# Designing a minibinder against a YlxR domain protein

The target is a YlxR domain-containing protein from Leptotrichiaceae: MMKLEKKREKNKSNIIRTCVITRANDKKEDLLRFVENSKGEYIYDDAQNIQNRGKYIKDDLEIFQKFFNKFKVEMKSAEKVLKHFEKKVNKENKDEHILRILEGLKNSEYLVYGIDENLDAMKNSIVKLLIIPSDINGKYVNKLKKIAKLNNVNIIFIEKQYSLKKIFLSEVKVVGVKTKKVVRGILNKMEVE

The starting design is a 63-residue minibinder: MDEEERRRIRELRRKILREYREENGGSNDPLDFFLFLLRYRRRHPEEVKYQDLVYIYFEEFSK

Predicted starting complex, target first:
């Protein structure tokens, strides 16, 4: 059990780095990384795997613009950074659409709340779609994925559990959708991207 | 880049900036402008290439 928890084998990302622009500390995995090449230009290291010493910035377009104005950045890397922010905005917009649908179904009979409740609901063919925040305990995510696969239930990930807490005003870790009509509405919005 | 393409991009940039100022009151937030550029290309996909947006963004916010 000890060696199977994500906190030992996968969590090198607890490493702290300082944003060179704001001087704020954050997890390495939440920052944008740049590495200077032989020409003195900074390269965006999107996978964070280039071995030279890097500079880190907050994942924020205004902060990137300050970095770009202060340091020489390779233009292909600057384009990749803009693409990163486009993808981030698109994901936020998709989550917002899903969350609006869920809010409209608040207090309805069409939703199932909770991990154990959805595990049972999937086994009984009651739930047709799961909405899972990416930031809940990975142990629960893995269990939900396994049972969803066995029962042919689709999963949509949203970024933050807090978004569900704001809508439902309680500690909701996962939401299941019972009605095929609602599922189709959600899936159509996801395809608009 | 040839002179015809430079003229096209300059005219495009001028048009985009005029509409941005009218719609957004001259916001200096880089994200507001970037989001506007993305929406503009969505409305005019035959007129605007993605590389045009990249050029226009950095022309406006690079010093």
């Amino acid at each position: 059990m000890m060696k199977l928890e994500k906190k030992r084998e996968k969590n090198k990302s607890n490493i702290i780095r300082t944003c060179v622009i704001t001087r704020a500390n954050d997890k390495k995995e939440d920052l944008l990384r740049f590495v200077e090449n032989s020409k003195g230009e900074y390269i965006y290291d999107d996978a964070q795997n280039i071995q030279n010493r890097g500079k880190y910035i907050k994942d924020d377009l205004e902060i990137f613009q300050k970095f770009f104005n202060k340091f020489k950045v390779e233009m292909k890397s600057a384009e990749k950074v803009l693409k990163h922010f486009e993808k981030k905005v698109n994901k936020e917009n998709k989550d917002e659409h899903i969350l609006r649908i869920l809010e409209g179904l608040k207090n309805s009979e069409y939703l199932v709340y909770g991990i154990d409740e959805n595990l049972d609901a999937m086994k009984n063919s009651i739930v047709k779609l799961l909405i899972i925040p990416s930031d809940i305990n990975g142990k629960y995510v893995n269990k939900l994925k396994k049972i969803a696969k066995l029962n042919n239930v689709n999963i949509i990930f949203i970024e933050k559990q807090y978004s569900l807490k704001k809508i439902f005003l309680s500690e909701v870790k996962v939401v299941g959708v019972k009605t095929k009509k609602v599922v189709r509405g959600i899936l159509n919005k996801m395809e608009v991207e | 880049m040839d002179e015809e393409e430079r003229r096209r991009i300059r005219e495009l940039r001028r048009k985009i900036l005029r509409e941005y100022r009218e719609e957004n009151g001259g916001s200096n937030d880089p994200l507001d402008f970037f989001l506007f550029l993305l929406r503009y290309r969505r409305r005019h996909p035959e007129e605007v290439k993605y590389q045009d947006l990249v050029y226009i963004y950095f022309e406006e916010f690079s010093k």

The site is helical, with hydrophobic target residues (Leu61, Phe64, Phe68, Met75, Leu82, Phe85, Val89) among polar ones (Glu62, Gln65, Glu79, Lys83, Glu86, Glu92). The binder meets it with its second and third helices. All structures and binding effects described here are computed, not measured.

Each mutant is made from and compared with the working design, the best so far.

## Y50F

What happens when binder Tyr50 loses its hydroxyl?

Result: Y50F is expected to enhance affinity and becomes the working design. Tyr50 lay against target Lys83 and hydrogen-bonded to Glu86. Phe50 gives up that bond but packs against both residues and Leu82. Binder Arg41 gains a salt bridge to Glu86, which may compensate, and binder Leu38 reaches target Val89.

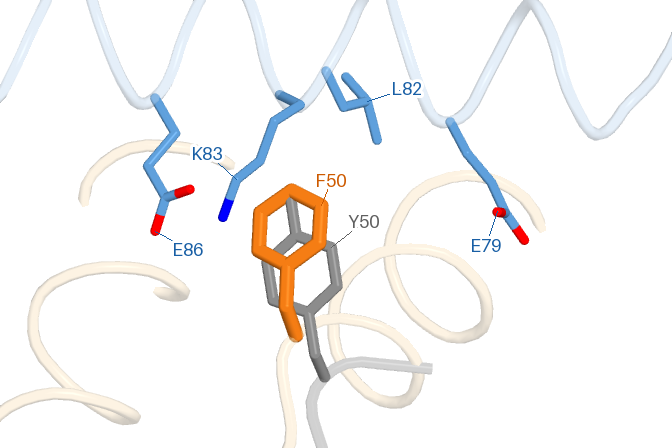
Y50F beside target Glu79, Leu82, Lys83 and Glu86, with the old side chain gray, the new one orange and target residues blue. Throughout, dashed lines are the polar contacts of just the one model drawn; only those that persist from model to model count as bonds in the text.

## F34M/L38K/F50W

How does the binder fare with Met34, Lys38 and Trp50?

Result: The substitutions are predicted to destabilize the complex greatly, leaving no reliable binding arrangement. Binder Phe34 had covered target Leu61, Leu82, Phe85 and Glu86, while Leu38 touched Glu86 and Val89. Losing a central ring, adding a charge and enlarging residue 50 could each contribute.

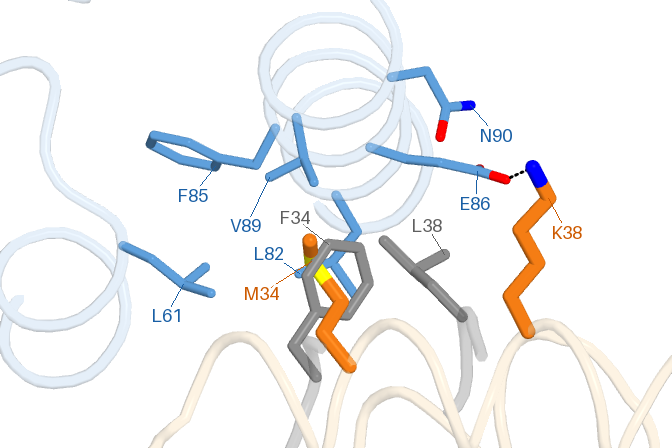
F34M and L38K near target Leu61, Leu82, Phe85, Glu86 and Val89.

## F34A/F58E/S62K

What if binder Phe34 becomes alanine, Phe58 glutamate and Ser62 lysine?

Result: A large drop in affinity is expected, and the binder's placement becomes uncertain. Phe58 had nestled among target Phe64, Phe68, Met75, Ala78 and Leu82, inhospitable surroundings for a carboxylate. Removing both rings probably matters more than changing Ser62, which only grazed the target.

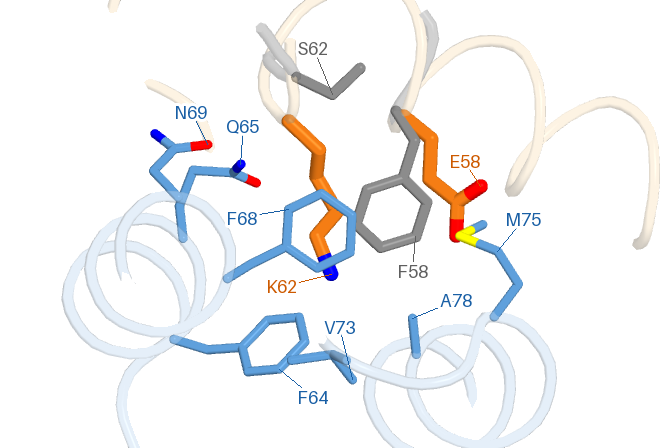
F58E and S62K, laid onto the earlier design's pose, near target Phe64, Gln65, Phe68, Asn69 and Met75.

## F34V/F50Q

What do valine at binder position 34 and glutamine at 50 do?

Result: This pair is predicted to reduce affinity sharply, with no dependable model of the complex. Both original rings touched target Leu82. Valine is hydrophobic but probably too short to cover the same surface as Phe34, though glutamine's share of the loss is unknown.

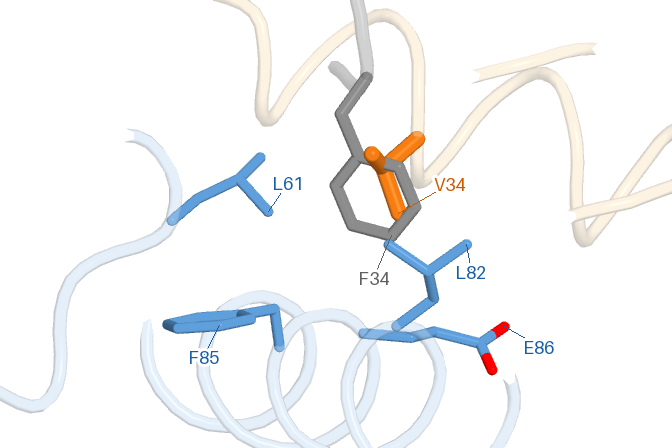
F34V beside target Leu61, Leu82, Phe85 and Glu86.

## L38R/F61H

What follows when binder Leu38 becomes arginine and Phe61 histidine?

Result: Severe destabilization is predicted, and no convincing docking emerges. Arginine could in principle pair with target Glu86, but it replaces a compact nonpolar neighbour of Val89. Histidine is smaller and more polar than Phe61, which rested on target Gln65. Either change could be responsible.

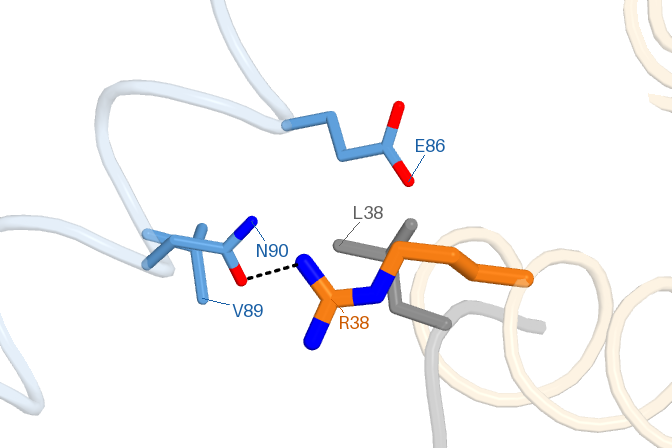
L38R near target Glu86, Val89 and Asn90.

## F50Y/V54D/F58G

What comes of restoring binder Tyr50 alongside Asp54 and Gly58?

Result: The mutant is expected to lose much affinity, and its orientation is unresolved. Tyr50 was compatible with the starting interface, so suspicion falls on the others. Asp54 puts a charge where valine touched target Glu79 and Leu82, while Gly58 removes a well-packed ring and may weaken the helix.

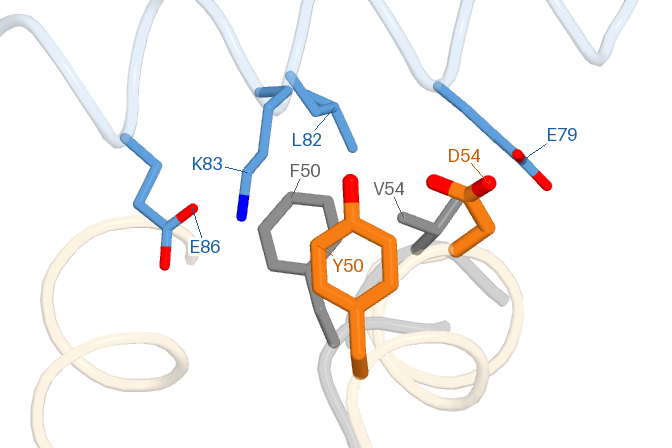
F50Y and V54D, laid onto the earlier design's pose, near target Glu79, Leu82, Lys83 and Glu86.

## F50H/F61T

How do histidine at binder position 50 and threonine at 61 compare with two phenylalanines?

Result: They are predicted to destabilize the complex markedly, and the binder cannot be placed with certainty. Reduced nonpolar cover over target Leu82 and Gln65 may contribute, as may threonine's modest tendency to form helices.

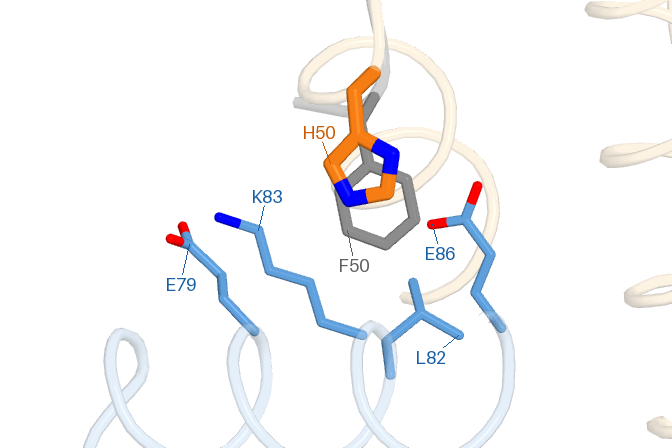
F50H beside target Glu79, Leu82, Lys83 and Glu86.

## P30V/L35E

What is the effect of exchanging binder Pro30 for valine and Leu35 for glutamate?

Result: Together they are expected to enhance affinity, and both enter the working design. Val30 keeps proline's contacts with target Leu61 and Gln65 and adds Glu62. Glu35 still leans on target Val89, though it brings a like charge near Glu92. Better packing at position 30 may outweigh that repulsion, but neither substitution is tested alone.

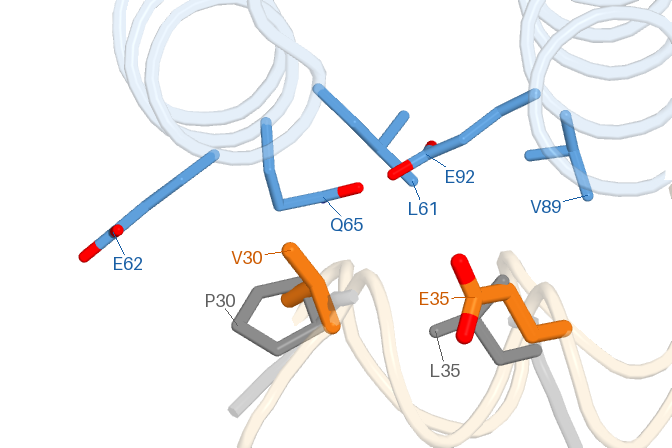
P30V and L35E with target Leu61, Glu62, Gln65, Val89 and Glu92.

## F34V/Y57I

What if binder Phe34 and Tyr57 give way to valine and isoleucine?

Result: Affinity is predicted to fall steeply, with no trustworthy bound structure. Both rings lay against target Leu61 and Leu82, and Tyr57 also hydrogen-bonded to Gln65. Smaller branched side chains probably leave this shared patch underfilled.

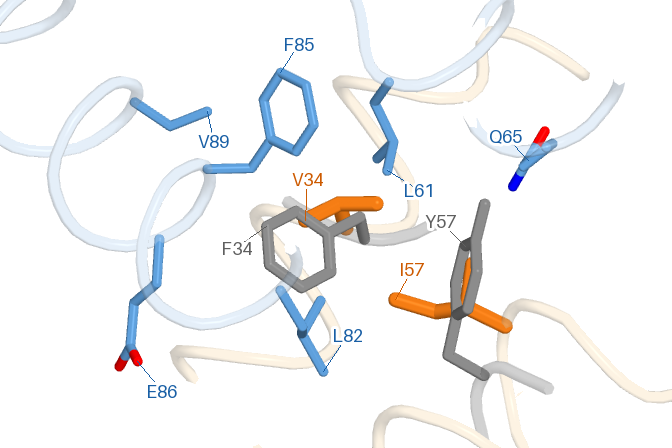
F34V and Y57I near target Leu61, Gln65, Leu82, Phe85 and Glu86.

## V30N/Q51N

How does asparagine behave at binder positions 30 and 51?

Result: The pair is expected to reduce affinity. Asn30 retains target Glu62 but loses valine's contacts with Leu61 and Gln65. Asn51, one carbon shorter than glutamine, no longer hydrogen-bonds to target Glu79 and scarcely reaches it. Both losses plausibly count.

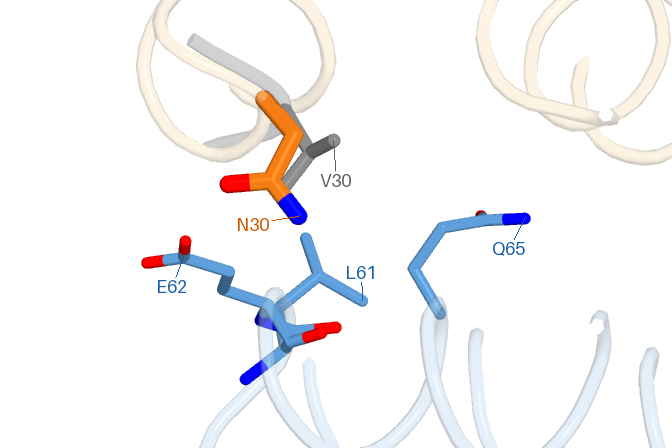
V30N beside target Leu61, Glu62 and Gln65.

## F50D

What does aspartate alone do at binder position 50?

Result: Predicted affinity is essentially unchanged, and the working design keeps Phe50. That ring touched target Glu79, Leu82, Lys83 and Glu86, whereas Asp50 makes no lasting contact. Binder Gln51 also loses its hydrogen bond to Glu79. New packing may compensate, as binder Phe34 reaches target Val89 and Val54 reaches Met75 and Ala78. A ring at 50 thus appears dispensable here, so earlier losses cannot simply be blamed on its removal.

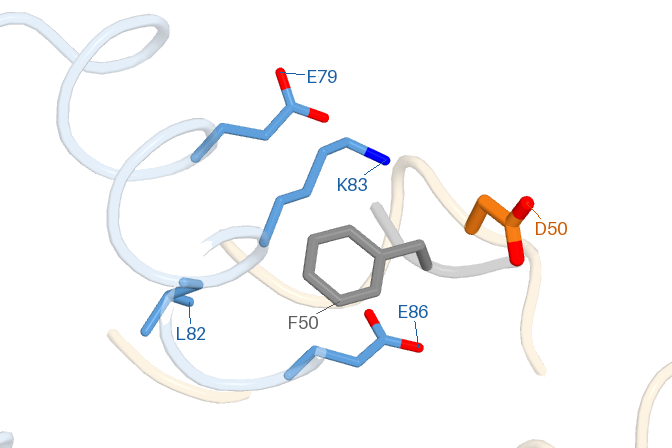
F50D near target Glu79, Leu82, Lys83 and Glu86.

## E35Y/F58Y

What happens with tyrosine at binder positions 35 and 58?

Result: The complex is predicted to be strongly destabilized. The contacts do not readily explain this: Tyr35 keeps target Val89 and removes the like charge near Glu92, while Tyr58 keeps its packing and hydrogen-bonds to the backbone of target Ala78. Accommodating a hydroxyl in that hydrophobic pocket may be costly. Elsewhere, binder Gln51 loses its bond to target Glu79, and Tyr57 its contact with Leu61.

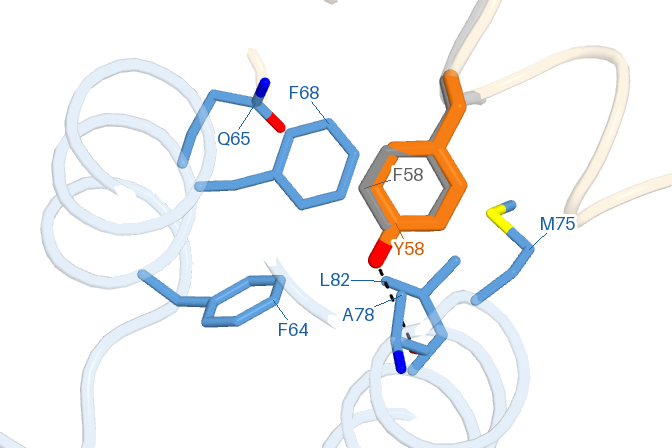
F58Y among target Phe64, Phe68, Met75, Ala78 and Leu82.

## L38F/R42K/F50M

How does the binder respond to Phe38, Lys42 and Met50?

Result: A major reduction in affinity is expected, and no binding position is well supported. Arg42 only brushed the target, and position 50 tolerates aspartate. Crowding by Phe38 against target Glu86 and Val89 is therefore a plausible cause, though it is not isolated.

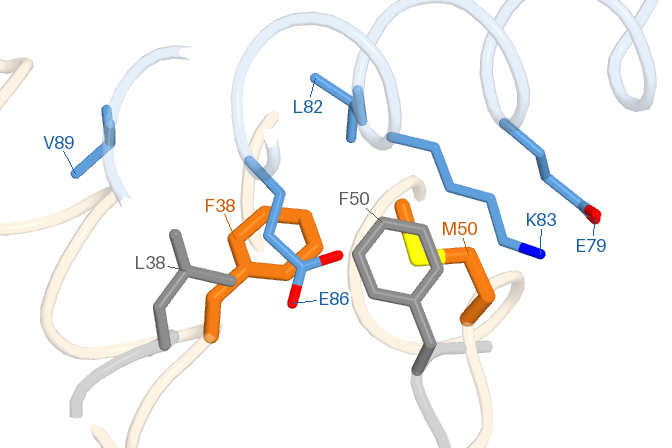
F50M and L38F near target Glu79, Leu82, Lys83, Glu86 and Val89.

## L31R/Y57F

What if binder Leu31 becomes arginine and Tyr57 phenylalanine?

Result: These substitutions are predicted to stabilize the complex and are carried forward. Leu31 made only glancing contacts, whereas Arg31 forms a salt bridge with target Glu92. Phe57 stays on target Leu61 and Leu82 but gives up the hydrogen bond to Gln65, and binder Arg41 loses its bridge to Glu86. The new charge pair and a more nonpolar ring may together outweigh those losses.

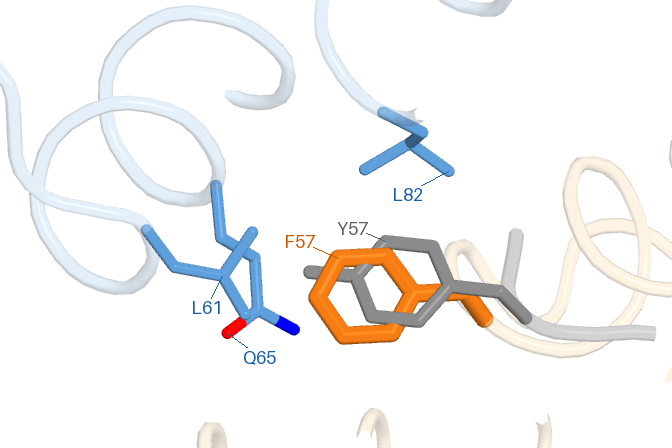
Y57F beside target Leu61, Gln65 and Leu82.

## D32R/Q51M/E60Y

What do Arg32, Met51 and Tyr60 bring to the binder?

Result: Enhanced affinity is expected, and all three join the working design. Met51 packs against target Glu79 without glutamine's hydrogen bond. Positions 32 and 60 have no persistent target contact before or after, although removing two acids may suit this glutamate-rich site. Binder Glu35 also no longer sits close to target Glu92. The contacts leave the source of the gain unclear.

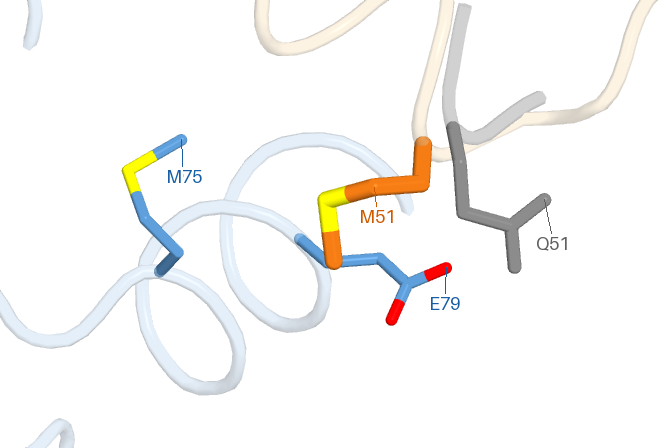
Q51M near target Met75 and Glu79.

## What the target wants from a binder

The best design overall carries P30V/L31R/D32R/L35E/Y50F/Q51M/Y57F/E60Y and is predicted to bind far more strongly than the start, with a confidently modelled interface: MDEEERRRIRELRRKILREYREENGGSNDVRRFFEFLLRYRRRHPEEVKFMDLVYIFFEYFSK

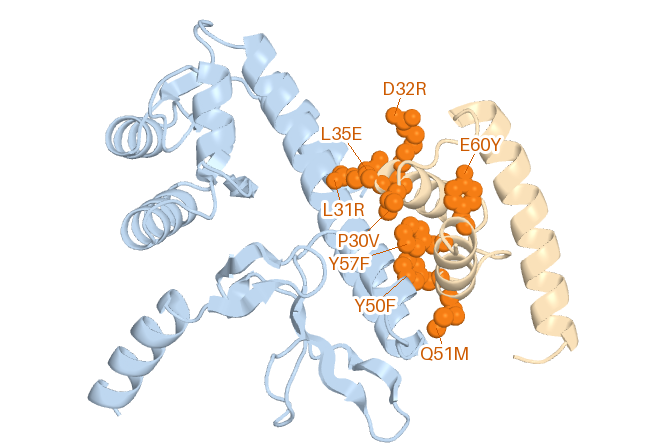
The final complex, with the target pale blue, the binder pale orange and side chains that differ from the start as orange spheres.

The predictions favor an aromatic core around target Leu82. Binder Phe34 and Phe57 also cover target Leu61, Phe58 meets Phe64 and Phe68, and Phe61 rests on Gln65. Compact hydrophobic side chains, Leu38 and Val54, flank this core.

At the edges, they favor binder Val30 against target Leu61, Arg31 paired with Glu92, and a long side chain at 51 that reaches Glu79. Position 50 prefers phenylalanine to tyrosine, yet tolerates aspartate.

They argue against shrinking Phe34, putting polar groups or glycine at 58, adding charge or bulk at 38, and replacing Val54 with an acid or Phe61 with a polar residue. Each warning rests on mutants with several substitutions, so the individual costs remain uncertain.